Biochemist: We have a 75-residue minibinder against a Post-SET domain-containing protein from leotiomyceta.

The target sequence is MPIAVQPPTPAAPASTTSPPATHPGLLRVVRSPKAFASGAISEVSLPAGAVFAKITTATPGKKAYTSVQTGRDSHIELNSDLVFCNHSCEPSLNFDMARMEVRVVDDRPLKAGDALTFFYPSSEWEMDQAFECTCGAGSCKRVIEGAKGMSREVLKGYWLNAHIEELLRERDGN

The starting design is QQRFEFASELAMALFAVELMHFLEERGLVSEEGEALYKQHGAMFRSGQASFDEMEEVFYKFYEEYEKALEEAAAQ

Backbone model:
Amino acid sequence: MPIAVQPPTPAAPASTTSPPATHPGLLRVVRSPKAFASGAISEVSLPAGAVFAKITTATPGKKAYTSVQTGRDSHIELNSDLVFCNHSCEPSLNFDMARMEVRVVDDRPLKAGDALTFFYPSSEWEMDQAFECTCGAGSCKRVIEGAKGMSREVLKGYWLNAHIEELLRERDGN
Amino acid sequence: QQRFEFASELAMALFAVELMHFLEERGLVSEEGEALYKQHGAMFRSGQASFDEMEEVFYKFYEEYEKALEEAAAQ
């Protein structure tokens, strides 16, 4: 007799109403049923390096396309609208996973109306779901699959989480 | 036929991830189911797919999930 398989009882919502915004006054999620992308837009202007938001709703998670890597072997689920911050090769934010905070990049301010984006290889060593980047930046990497396959020369100038710096040193014997 | 009324892309994605983890833990991941799951993840992370496009892929994945459970139960 095979062991009966018990599917999870999903906590998936059955509501027809949108969930409350998790960061009112800070970010707005743009959603479209049409072909245009979902994303997060800033509702505030902040100087370079300022804290945009603390990550307060995180729960331990496994490597997945919804999670963010926080260490060599650790991941969290954001459980908030911060998940809608898309990748950019010229990002507006740094996601500092050791400190659990999101900061404006160090070299320019954030303006209300700007897209809220971060450099995914700054936290992701190796992504299960590589994708094509459409950020349009001159420095665009085209395919985003994590930091593991990127040279130090390509990564030069990007802010990176500590676990990515550690993994790069190990990969490179340095 | 199960139909979910997801309130958001995040809710749908978290459920898909939970279903995939359930299959992985039990060795029930099919080739087609894995491909659809990866497609859904790439769409979600790219930010280039609409909710409706993602929902379509989600339900194809859900069919493969149900099929995997049925095949396991029949053994």

How does it sit?

Structural biologist: The structures and binding effects are all computed, not measured, so they may be mistaken. The binder's first helix lies against the target's proline-rich N-terminal stretch, its K62–T66 loop, and V83 and F84. The second helix meets target Y65 and the region around F131, with binder H40 hydrogen-bonding to Y65 and binder R45 to the backbone of Y65 and S67. The best design so far serves as the parent for each mutant.

Biochemist: What happens with K38R, H40F and D52E?

Structural biologist: Predicted affinity is about unchanged, so the parent stays. Binder R38 keeps target Q129 and adds D128. F40 still rests on target Y65 but cannot hydrogen-bond to it; the backbone of binder A13 does so instead, which may compensate. Neither residue at 52 has a lasting contact.

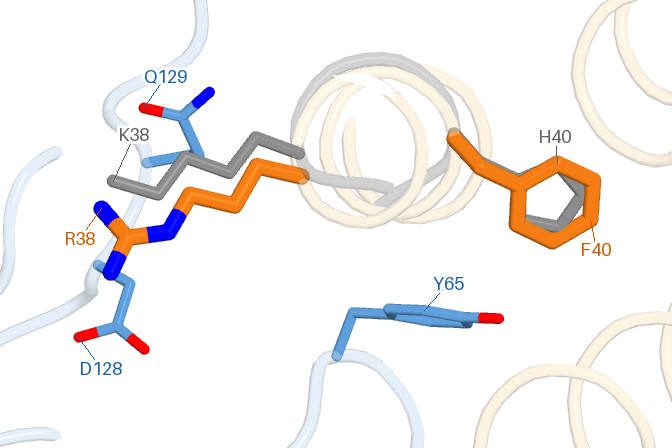
K38R and H40F beside target Y65, D128 and Q129, with old side chains gray, new ones orange and target residues blue. Throughout, dashed lines are the polar contacts of just the one model drawn; the text counts only contacts that most of the models share.

Biochemist: And F15L, K38P and D52E?

Structural biologist: That mutant comes out behind in the prediction, with no reliable pose. In the parent, F15 lies on target P10 and K38 on target Q129. Leucine offers less surface, and proline may disrupt the second helix, but the edits cannot be separated.

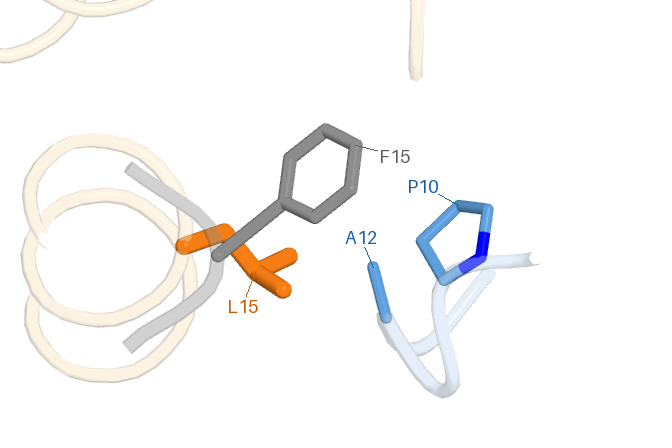
F15L laid onto the parent's pose, near target P10 and A12.

Biochemist: What about S8N alone?

Structural biologist: Predicted affinity increases greatly, and this becomes the parent. Binder S8 sat against target P19, which N8 only grazes. Binder L10 gains target F84, while binder E18 loses target P8. Asparagine might favor a different loop shape leading into the first helix, but the contacts do not explain so large a gain.

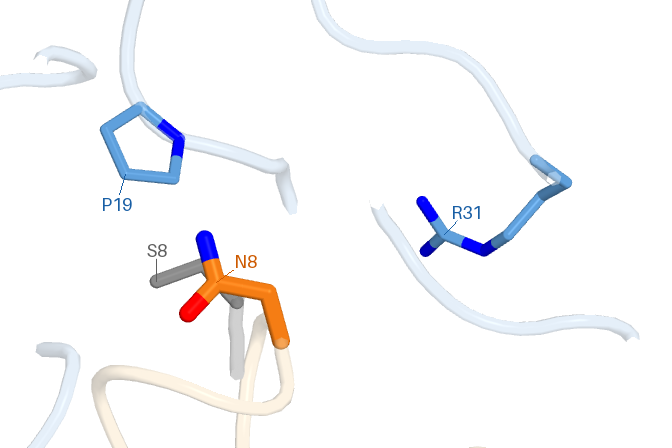
S8N with target P19 and R31.

Biochemist: How do R26A and A42G fare?

Structural biologist: Predicted affinity decreases, so neither is kept. Binder 26 has no lasting contact either way, and 42 only brushes target Q129, A130 and F131. The contacts say little, though glycine may make the second helix less stable.

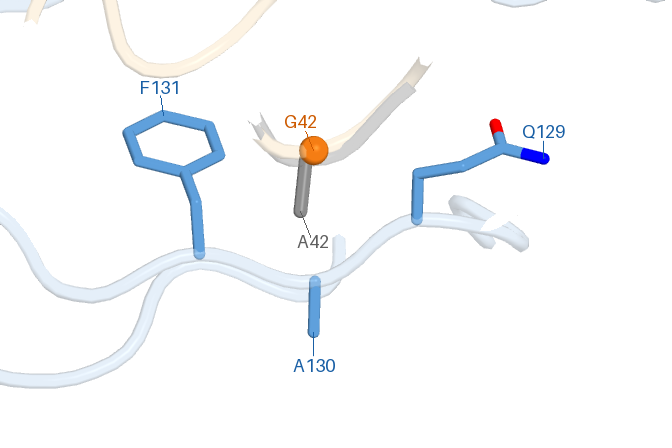
A42G near target Q129, A130 and F131.

Biochemist: And F6L?

Structural biologist: It falls behind the parent in the prediction. Binder F6 had no consistent partner, whereas L6 reaches target V29 and F84 in a shifted pose. Binder R3 gains a salt bridge to target D81, but binder R45 loses its hydrogen bond to the target Y65 backbone. The new contacts apparently do not pay for the shift.

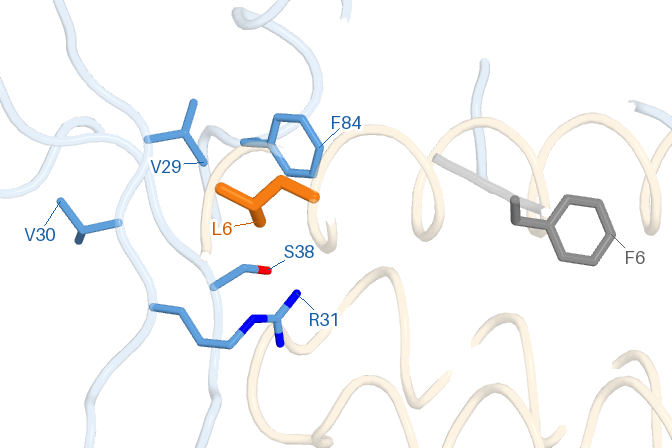
F6L with target V29, R31 and F84, the old binder laid onto the new pose.

Biochemist: What do E25Y and L69M do?

Structural biologist: Predicted affinity increases, and both are carried forward. Binder E25 formed a salt bridge with target K62; Y25 instead lies along target A4, V5, Q6 and P7, a largely nonpolar stretch that suits an aromatic ring. M69 loses the faint touch L69 had on target P7, while binder F4 and F6 gain target A12 and P13. Tyrosine is the likelier contributor, though it is not isolated.

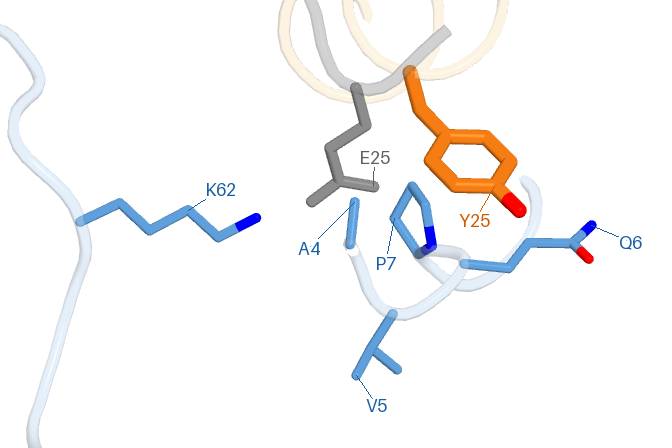
E25Y with target A4 to P7 and K62.

Biochemist: Then E5D, Y25E and K60R?

Structural biologist: The mutant comes out behind in the prediction. Binder E25 recovers the salt bridge to target K62 but gives up the A4–P7 stretch. The shorter D5 only skims target T16, where E5 rested, and binder 60 stays clear of the target. Either loss of packing could matter.

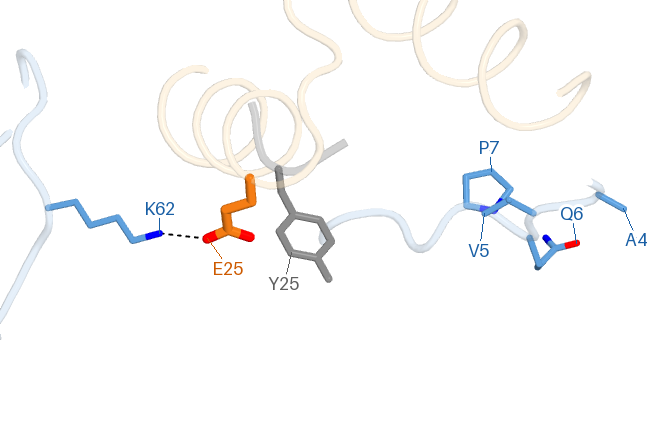
Y25E with target A4 to P7 and K62.

Biochemist: And Y25D, D52E and E63D?

Structural biologist: Predicted affinity decreases. Binder D25 likewise trades the N-terminal stretch for target K62. In this parent, D52 lies against target P33, shares a backbone hydrogen bond with it and forms a salt bridge to target K34. E52 holds none of these, perhaps because it is too long. Binder 63 has no lasting contact, so 25 and 52 are the main suspects.

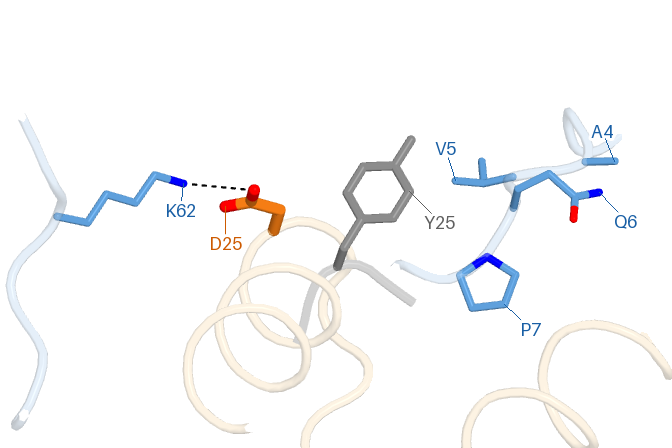
Y25D with target A4 to P7 and K62.

Biochemist: What about E64F?

Structural biologist: It trails the parent in the prediction. Neither side chain engages the target, yet binder E5 loses target T16, and binder Y25 loses target A4 and V5. Any effect seems indirect.

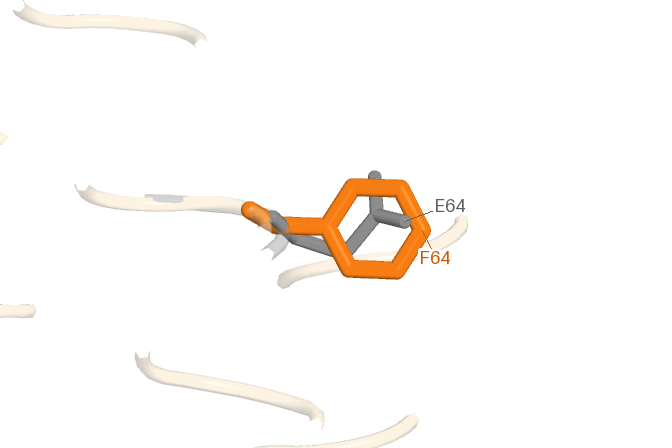
E64F, with no target residue close enough to draw.

Biochemist: And E34L?

Structural biologist: Predicted affinity holds about level, and the parent stays. Binder 34 has no lasting contact before or after. Binder Y25 again loses target A4 and V5, so that loss alone probably does not explain the E64F result.

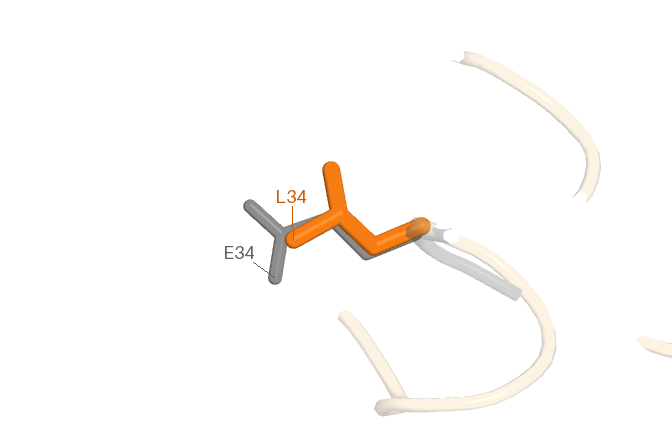
E34L, with no target residue within drawing range.

Biochemist: What happens with F22D, M54Q and E64F?

Structural biologist: This mutant comes out ahead in the prediction and becomes the parent, with all three edits. Binder F22 covered target T9 and P10; D22 keeps only P10. Q54 newly brushes target A37, and F64 remains out of contact. Elsewhere, the binder's A7 backbone hydrogen-bonds to target R31, its N8 settles on target F84, and its E9 hydrogen-bonds to the target S38 backbone. That seating may be the benefit. E64F was unfavorable alone, which points toward the other edits or the combination.

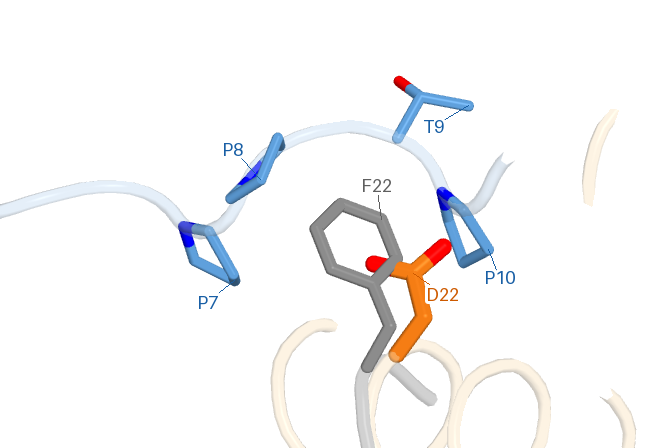
F22D with target P7 to P10.

Biochemist: How does D52W fare?

Structural biologist: Predicted affinity decreases sharply. Binder D52 sat against target P33 and K34, with a backbone hydrogen bond to P33. W52 keeps none of that, and the binder's A7 and N8 lose target R31 and F84. A bulky, uncharged ring seems a poor match for this turn and its lysine.

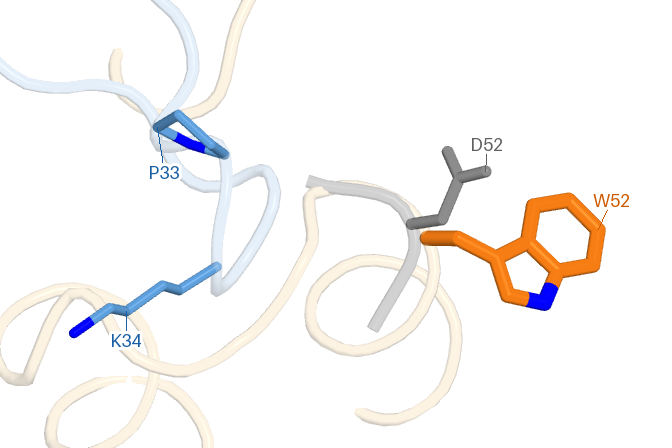
D52W with target P33 and K34.

Biochemist: And G41A, just one added methyl group?

Structural biologist: It comes out far behind in the prediction. Binder G41 only grazed target Y65 and Q129, while A41 presses on both. Binder R45 loses its packing against target E124, and the bond from binder A7 to target R31 goes too. I infer that the methyl props the helix away from its seat.

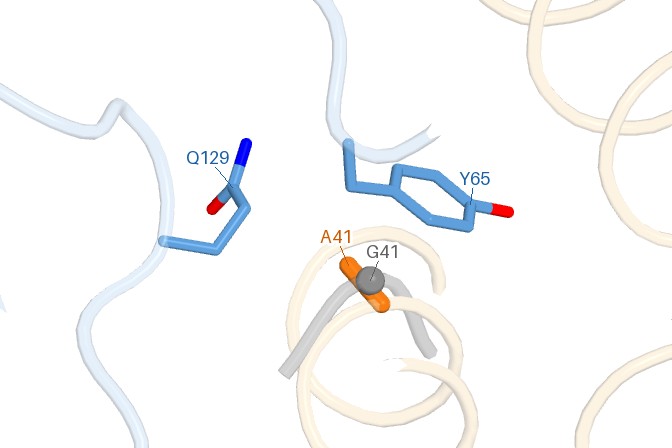
G41A with target Y65 and Q129.

Biochemist: What about F6I?

Structural biologist: Predicted affinity decreases by a wide margin. Binder F6 lay on target P13, which I6 scarcely reaches. Nearby, binder A7 loses target R31, and binder E9 no longer packs against target S38. A flat ring suits proline, and branched isoleucine may also bend the loop differently.

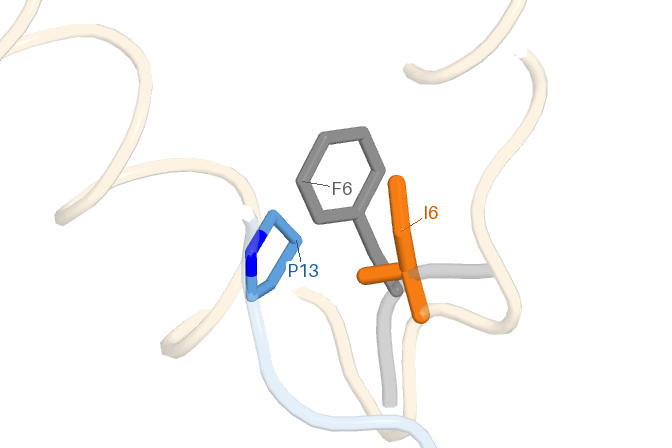
F6I with target P13.

Biochemist: And F6W, Y25A and F51I?

Structural biologist: The parent stays ahead in the prediction. Binder W6 still meets target P13, and I51 retains F51's packing and backbone hydrogen bond with target P33. A25, however, loses target Q6 and P7. That is the clearest loss at an edited position, but binder A7 also lets go of target R31, and any of the edits could contribute.

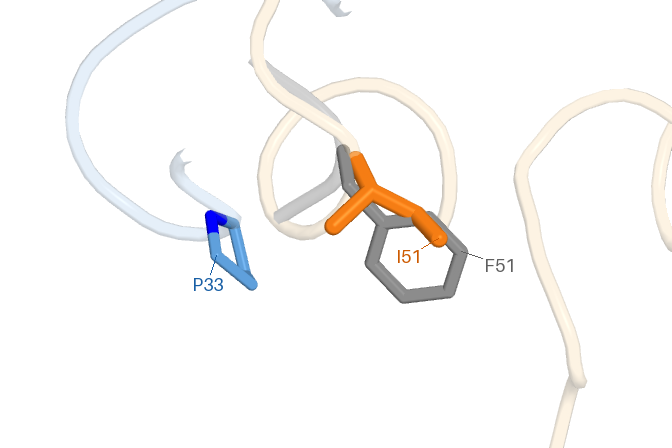
F51I with target P33.

Biochemist: What does R45H do?

Structural biologist: Predicted affinity decreases steeply. Binder R45 hydrogen-bonded to the backbone of target Y65 and S67 and formed a salt bridge with target E124. H45 keeps the Y65 bond, stays against target M127 and F131 and adds Y120, but loses S67 and E124. Shorter and mostly neutral, histidine apparently cannot replace arginine's reach and charge.

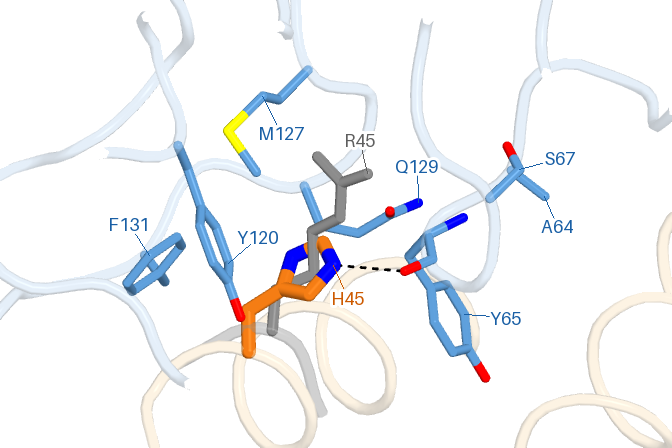
R45H with target Y65, S67, Y120, M127 and F131.

Biochemist: And N8D, E34L and D52E?

Structural biologist: They put the mutant far behind in the prediction. Binder D8 leaves target F84 for a salt bridge with target R31, while the binder's A7 and E9 lose their hydrogen bonds to R31 and the target S38 backbone. E52 keeps target K34 but loses P33. L34 has no lasting contact and was neutral alone earlier, so I suspect 8, 52 or both.

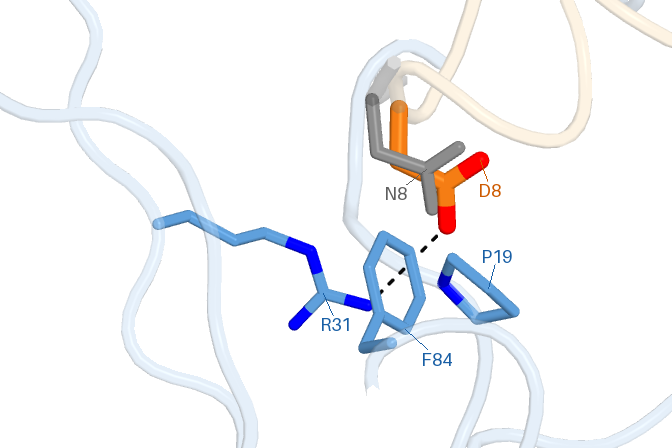
N8D with target P19, R31 and F84.

Biochemist: Which design is best overall?

Structural biologist: The one carrying S8N, F22D, E25Y, M54Q, E64F and L69M. Its predicted affinity is far above the starting design's, and its modelled interface is confident.

Its sequence is QQRFEFANELAMALFAVELMHDLEYRGLVSEEGEALYKQHGAMFRSGQASFDEQEEVFYKFYEFYEKAMEEAAAQ

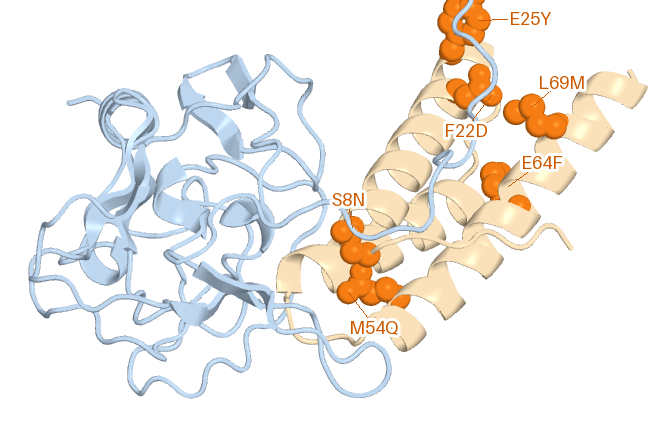
The whole final complex, target pale blue and binder pale orange, with side chains that differ from the start as orange spheres.

Biochemist: So what does this target want from a binder?

Structural biologist: The predictions favor a close fit around target Y65, which is surrounded by binder A13, V17, Y37, H40, F44 and R45. Single edits support glycine at binder 41, apparently for clearance, and arginine at 45, which reaches both the target's backbone and its E124.

They also favor asparagine at binder 8, in a loop seated near target R31, S38 and F84, and a small acidic residue at 52, beside target P33 and K34. Aromatic rings seem to suit the proline-rich stretch: phenylalanine at binder 6 and, on evidence from combined edits only, tyrosine at 25 and phenylalanine at 15. A ring is dispensable at binder 22.

The predictions argue against bulk at binder 41 or 52, histidine at 45, and leucine or isoleucine at 6. Less certainly, they disfavor proline or an extra glycine in the second helix, and acidic residues at 8 or 25, whose salt bridges come at the expense of packing.